# Point mutations in a nanobody designed against a bacterial rhodanese domain-containing protein

Target, a bacterial rhodanese domain-containing protein: MAHSQRFLDLCNEARKVVKECSCDDVKQWQDEGKQFVLVDVREESEWAASRISGAEYMGRGIIERDLEGKYPALDTCIVLYCGGGYRSALSAEFIQRMGYTDVISMDGGFREWKMKSYPISK

Starting nanobody (VHH): QVQLQESGGGLVQPGSSLRLSCAASGFEFDKYWMHWVRQAPGKGPEWVSSIIPDGSFTHYATSVKGRFSISRDNPSKTLYLQMNSLRPEDSAVYYCAAEDPKNAKRPGERYDYRGQGTQVTVSS

The predicted pose of the binder on its target:
Amino acid sequence: MAHSQRFLDLCNEARKVVKECSCDDVKQWQDEGKQFVLVDVREESEWAASRISGAEYMGRGIIERDLEGKYPALDTCIVLYCGGGYRSALSAEFIQRMGYTDVISMDGGFREWKMKSYPISK
Amino acid sequence: QVQLQESGGGLVQPGSSLRLSCAASGFEFDKYWMHWVRQAPGKGPEWVSSIIPDGSFTHYATSVKGRFSISRDNPSKTLYLQMNSLRPEDSAVYYCAAEDPKNAKRPGERYDYRGQGTQVTVSS
């Protein structure tokens, strides 16, 4: 389903102020055993069907409420992903406003991750 | 030859104010996140504050929020830290650092460039 232009405009504004990485970056960091938190910000039904191996769930509707309780250190390296990198850019912007300084949105999201045949779990 | 040169440190009494400056050259300053990081003797580096490339969004560590103010002047390629209500625990060497938000950073390798630092000492 194609994204509306208004949604794309909103996300592109967020992308001006957030950090981004690629699926290849995340795969490399996992392979190297680097310490970071990979967070799925999609809907619960999307998470239940399948997810990136090593990810944890904090959907867009709960992440601002729950993040500090689990990761109180504001310099924790946190990588957010969604289906394509749009929703996660919005979440990254708000998480930065909460004071998290190393929040990264993975461009390409779960769709590109699967296209590259990178590890997933069910 | 990237250069980041901090200045404005000194010895002050508790409750005083200082303004730090960081002059940058050798990279596209207006495309980088800029940061202040401090390090006290015998301690690891502590992140203090960050500002995005266009200056419209700022972050602060809890320990300095409400007392410190980060700003930047892109035409002059200068980063600032206004430090008010200084306390003895603010004593440290203060470094400015630059981060390219579009260049993937490995966890633990956050900053592309860091300056030599300027000493701030708050005497009791």
């Amino acid at each position: 389903m194609a994204h509306s232009q208004r949604f794309l405009d909103l996300c592109n504004e967020a992308r001006k102020v957030v950090k981004e990485c690629s699926c290849d970056d995340v795969k490399q960091w996992q392979d190297e055993g680097k310490q970071f938190v990979l967070v799925d910000v999609r809907e619960e039904s999307e998470w239940a069907a399948s997810r990136i191996s090593g990810a944890e769930y904090m959907g867009r509707g709960i992440i601002e409420r729950d993040l500090e309780g689990k990761y109180p250190a504001l310099d924790t390296c946190i990588v957010l992903y969604c289906g394509g990198g749009y929703r996660s850019a919005l979440s990254a912007e708000f998480i930065q406003r909460m004071g998290y300084t190393d929040v990264i949105s993975m461009d390409g999201g779960f769709r590109e991750w699967k296209m590259k045949s990178y590890p997933i779990s069910k | 030859q990237v250069q980041l040169q901090e200045s404005g440190g000194g010895l002050v009494q508790p409750g005083s104010s200082l303004r730090l400056s960081c002059a940058a050259s050798g990279f596209e300053f207006d495309k980088y996140w800029m940061h202040w990081v401090r390090q006290a003797p015998g301690k690891g580096p502590e992140w203090v504050s960050s500002i995005i490339p266009d200056g419209s969004f700022t972050h602060y560590a809890t320990s300095v929020k409400g007392r410190f103010s980060i700003s930047r002047d892109n035409p002059s390629k200068t980063l600032y830290l206004q430090m008010n209500s200084l306390r003895p625990e603010d004593s440290a060497v203060y470094y400015c650092a630059a981060e390219d938000p579009k260049n993937a950073k490995r966890p633990g390798e956050r900053y592309d460039y860091r300056g030599q630092g300027t000493q701030v000492t708050v005497s009791s």

The site combined charged target residues (K19, E20, K34, D102), a largely nonpolar patch (W29, F36, C77) and the segment from Q96 to T101. The binder met it through all three CDRs and framework residue W47. Numbering is sequential along each chain and follows no antibody scheme. All structures and binding outcomes were computed, and none was measured.

Step 1. With E99->D in CDR3, the binder's hold on the target was predicted to loosen. E99 had packed against target K19 and formed a salt bridge with it. Aspartate kept the charge but was one methylene shorter, suggesting that reach mattered, although the variant could not be placed reliably. The starting sequence remained the working design.

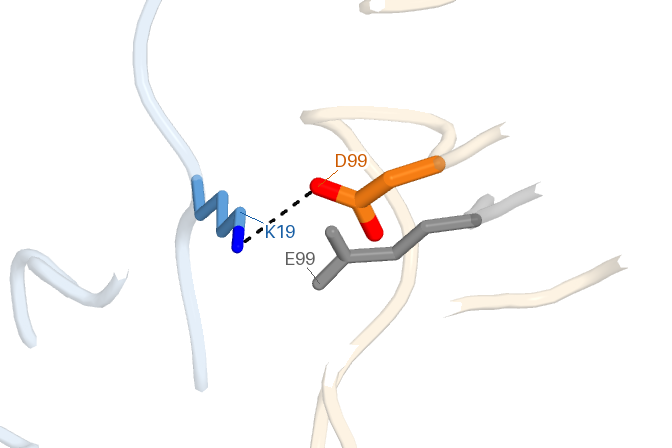
E99->D beside target K19, with the old side chain in gray, the new one in orange and the target in blue. Throughout, dashed lines are the polar contacts of just the one model drawn; the text goes by what most predictions agree on, which may be fewer bonds.

Step 2. Variant H59->N, in CDR2, was predicted to be affinity-enhancing. Histidine had rested against target Q96 and T101 and hydrogen-bonded to the Q96 backbone. Asparagine instead contacted target G99 and bonded to its backbone, an arrangement that may have suited the compact amide. N59 was carried forward.

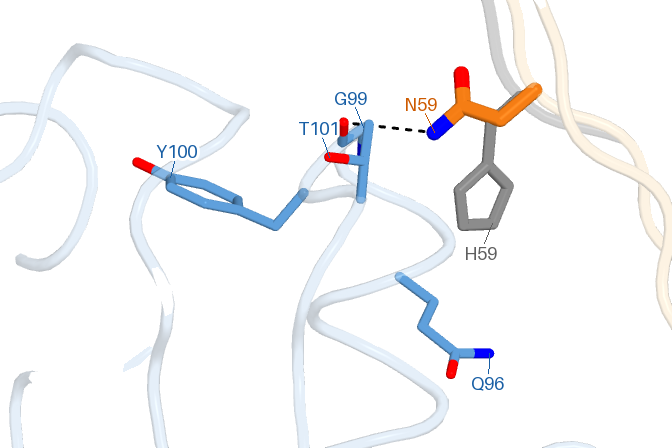
H59->N with target Q96, G99, Y100 and T101.

Step 3. Once F57->T was made in CDR2, the modelled interaction was undermined. The phenyl ring had lain against target Q96 and R97, a surface that a small, branched threonine probably could not cover. The variant's position on the target was uncertain, and F57 was kept.

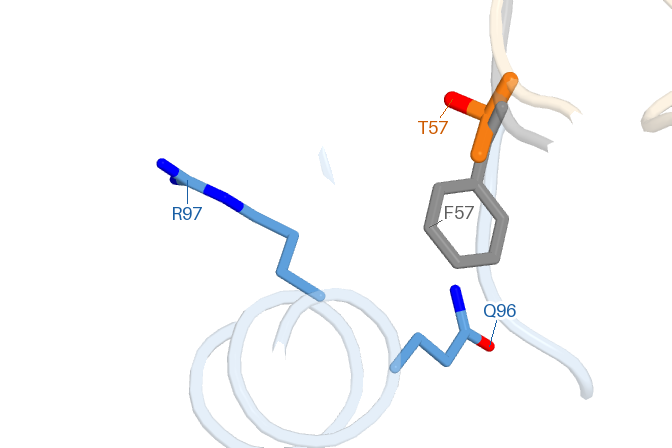
F57->T with target Q96 and R97.

Step 4. K105->Y, in CDR3, counted as a heavy loss for predicted binding. K105 had only grazed target W29, and the tyrosine variant gave no dependable complex. The contacts did not explain so large an effect. K105 was kept.

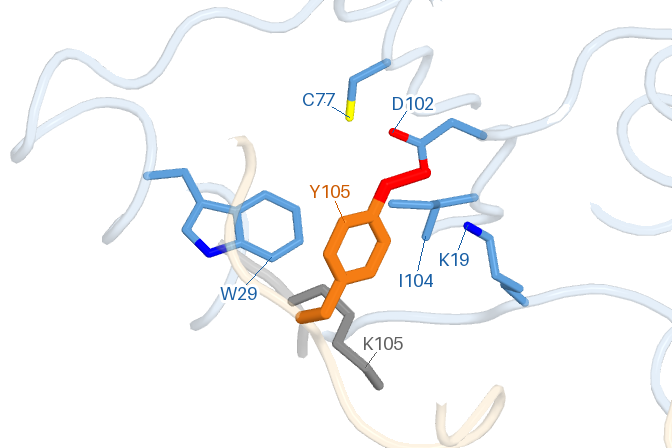
K105->Y with target K19, W29, C77, D102 and I104.

Step 5. With E99->A present, the binder's hold was expected to loosen greatly. Alanine removed both the carboxylate that paired with target K19 and most of the chain that lay against it. No reliable binding mode emerged, and relief from the like charge of target D102 apparently did not compensate. E99 stayed.

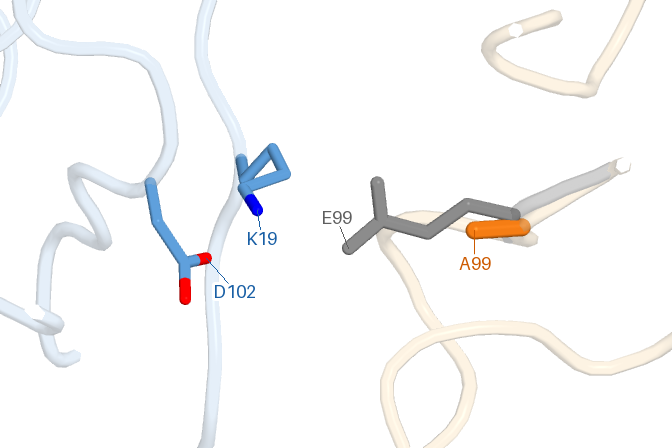
E99->A, laid onto the earlier design's pose, with target K19 and D102.

Step 6. Variant G108->P, in CDR3, was computed to enhance affinity. Glycine had made no consistent contact, and proline only brushed target K34, but its neighbours changed. Binder R106 gained contact with target C77 and a salt bridge to D102, and binder E109 paired with target K34. Packing was lost between binder N59 and target G99, and between binder P107 and target W29 and K34. Proline restricts the backbone and may have favored a better-fitting loop shape. P108 joined N59 in the working design.

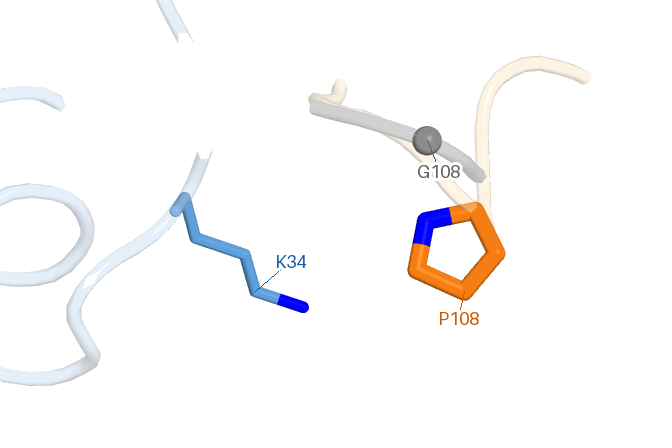
G108->P with target K34.

Step 7. Once R110->Y was made in CDR3, the predicted interaction weakened. Arginine had hydrogen-bonded to the backbone of target T101, despite lying near the positive K19, whereas tyrosine found no lasting partner. Binder N59 also lost its bond to target G99, and binder E99 its packing against target K19. Arginine may therefore have steadied the surrounding contacts, and it was retained.

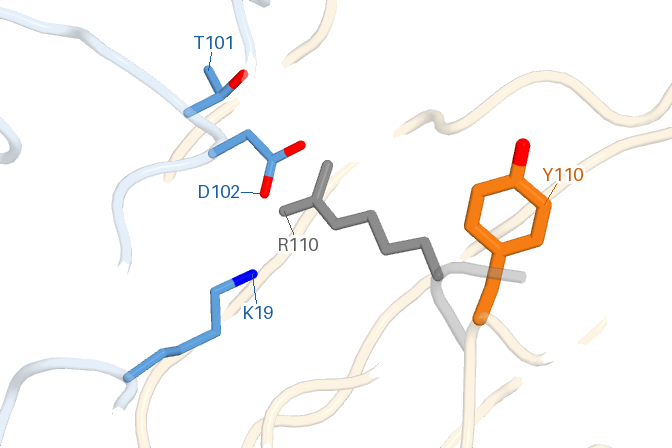
R110->Y with target K19, T101 and D102.

Step 8. E99->L was a large setback for modelled binding. Leucine offered bulk but no charge, and the complex could not be modelled with confidence. Nonpolar bulk thus seemed a poor substitute for the salt bridge to target K19. The mutation was dropped.

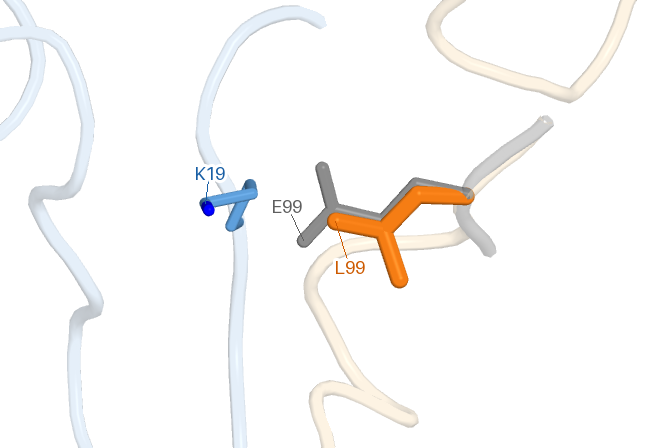
E99->L, laid onto the earlier design's pose, with target K19.

Step 9. With K102->M in CDR3, the hold on the target was predicted to slacken. Lysine had formed a salt bridge with target E20 and a hydrogen bond to the backbone of R15, whose positive charge lay nearby. Methionine merely packed against E20. Binder A104 lost its backbone bond to target E20, while binder N59 regained packing on target G99. The polar contacts appeared to be worth more than the added packing, and K102 stayed.

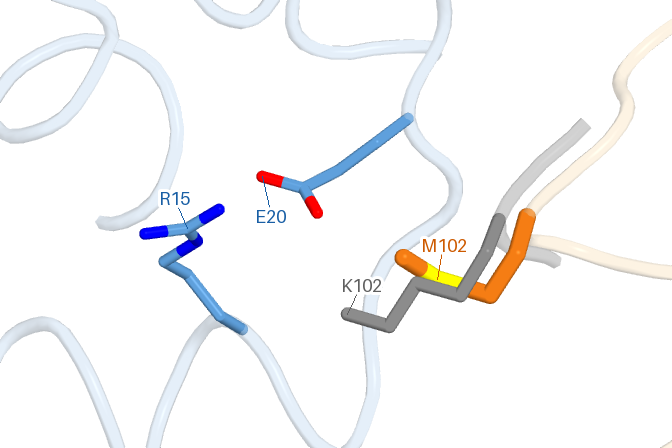
K102->M with target R15 and E20.

Step 10. Variant N59->V was predicted to be affinity-lowering. Valine sat against target G99 and T101, but its hydrocarbon side chain could not reproduce asparagine's hydrogen bond to the G99 backbone. That loss was the likely cost, and N59 was kept.

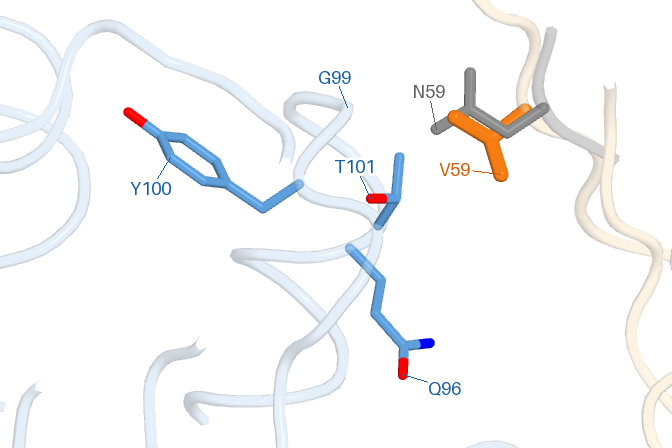
N59->V with target Q96, G99, Y100 and T101.

Step 11. Once F57->R was made, the computed interaction was undermined. Arginine formed a salt bridge with target E93, but gave up the ring's contact with Q96 and lay against the like-charged R97. Binder A104 and P107 gained packing on target W29, and binder R106 paired with target E32. However, binder W33 lost contact with target V18, and binder N59 and A104 lost their hydrogen bonds to the target backbone. Together with step 3, this suggested a preference for a large uncharged side chain. F57 stayed.

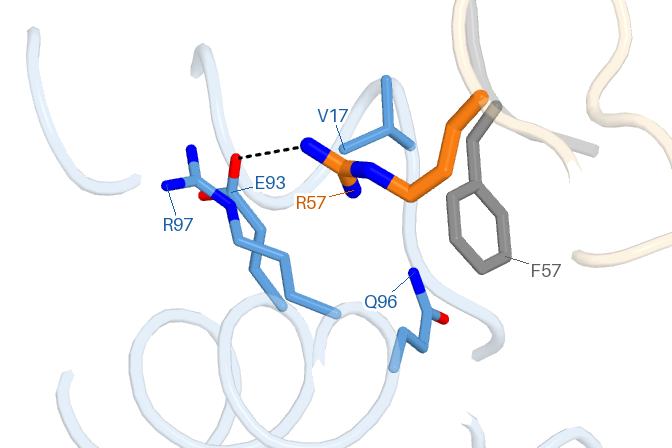
F57->R with target V17, E93, Q96 and R97.

Step 12. E99->D, now on the H59->N + G108->P background, counted as a severe loss for predicted binding. As in step 1, no trustworthy complex was obtained, consistent with the pairing to target K19 needing the full length of glutamate. The working design was unchanged.

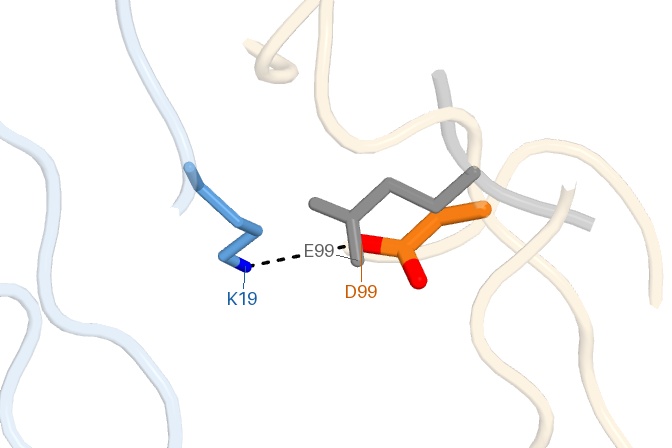
E99->D with target K19.

Step 13. With P108->R present, the binder's hold was expected to loosen. Proline's light touch on target K34 gave way to no stable contact. Binder P107 regained packing on that lysine, but binder R106 lost its own, and binder E109 lost its salt bridge. As with glycine, the loop may have lacked proline's constraint. P108 was retained.

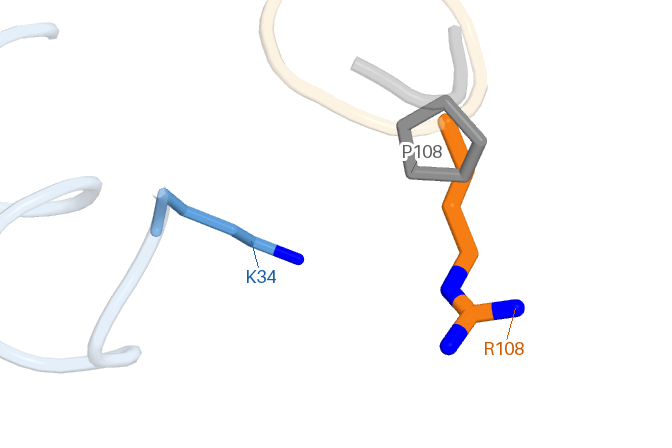
P108->R with target K34.

Step 14. Variant R106->M, in CDR3, was predicted to be strongly affinity-enhancing. Arginine had packed against target W29, K34, F36 and C77 and paired with D102, while sitting close to the positive K19. Methionine kept the same packing partners without the charge. A flexible nonpolar chain probably suited this lysine-flanked hydrophobic patch well enough to outweigh the lost salt bridge. M106 was carried forward.

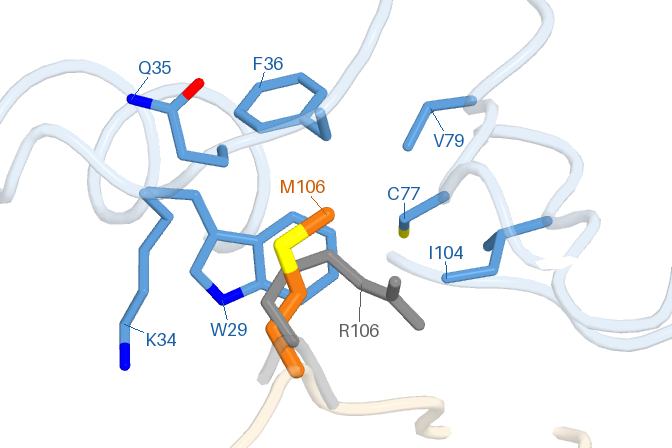
R106->M with target W29, K34, F36, C77 and their neighbours.

Step 15. Once N59->H was made, the predicted interaction was preserved at about the level of the working design. Asparagine by now only skimmed target Q96, G99, Y100 and T101. Histidine packed against T101, and binder F57 regained contact with target R97. Asparagine's earlier advantage may have depended on its bond to the G99 backbone, which was absent in this background. N59 was kept.

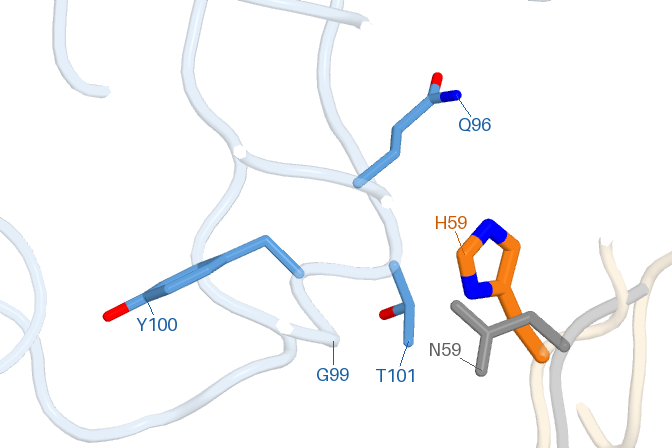
N59->H with target Q96, G99, Y100 and T101.

The best-ranked design, H59->N + G108->P + R106->M, had a confidently modelled interface and was predicted to bind far better than the start.

Final sequence: QVQLQESGGGLVQPGSSLRLSCAASGFEFDKYWMHWVRQAPGKGPEWVSSIIPDGSFTNYATSVKGRFSISRDNPSKTLYLQMNSLRPEDSAVYYCAAEDPKNAKMPPERYDYRGQGTQVTVSS

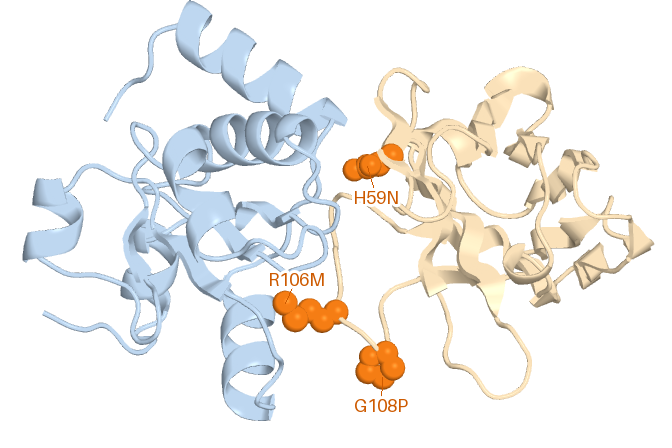
The final complex, with the target in pale blue, the binder in pale orange and the side chains that differ from the start as orange spheres.

Against this target, the predictions favored a CDR3 that combined nonpolar packing with well-placed charges. Binder position 106 did much better with methionine than arginine against target W29, F36 and C77. Position 99 called for glutamate opposite target K19, position 102 for lysine opposite target E20, and position 110 for arginine near target T101 and D102. Proline was preferred at 108, probably for shaping the loop so that binder E109 met target K34. In CDR2, phenylalanine was favored at 57 against target Q96, while asparagine at 59 beat valine but outdid histidine in only one of two backgrounds. Binder W33, W47, I52, P101, A104, P107 and E109 also made contacts but were not varied.

The predictions disfavored shortening or neutralizing binder E99, placing tyrosine at 105 or 110, removing the charge at 102, exchanging the ring at 57 for threonine or arginine, and putting arginine at 108.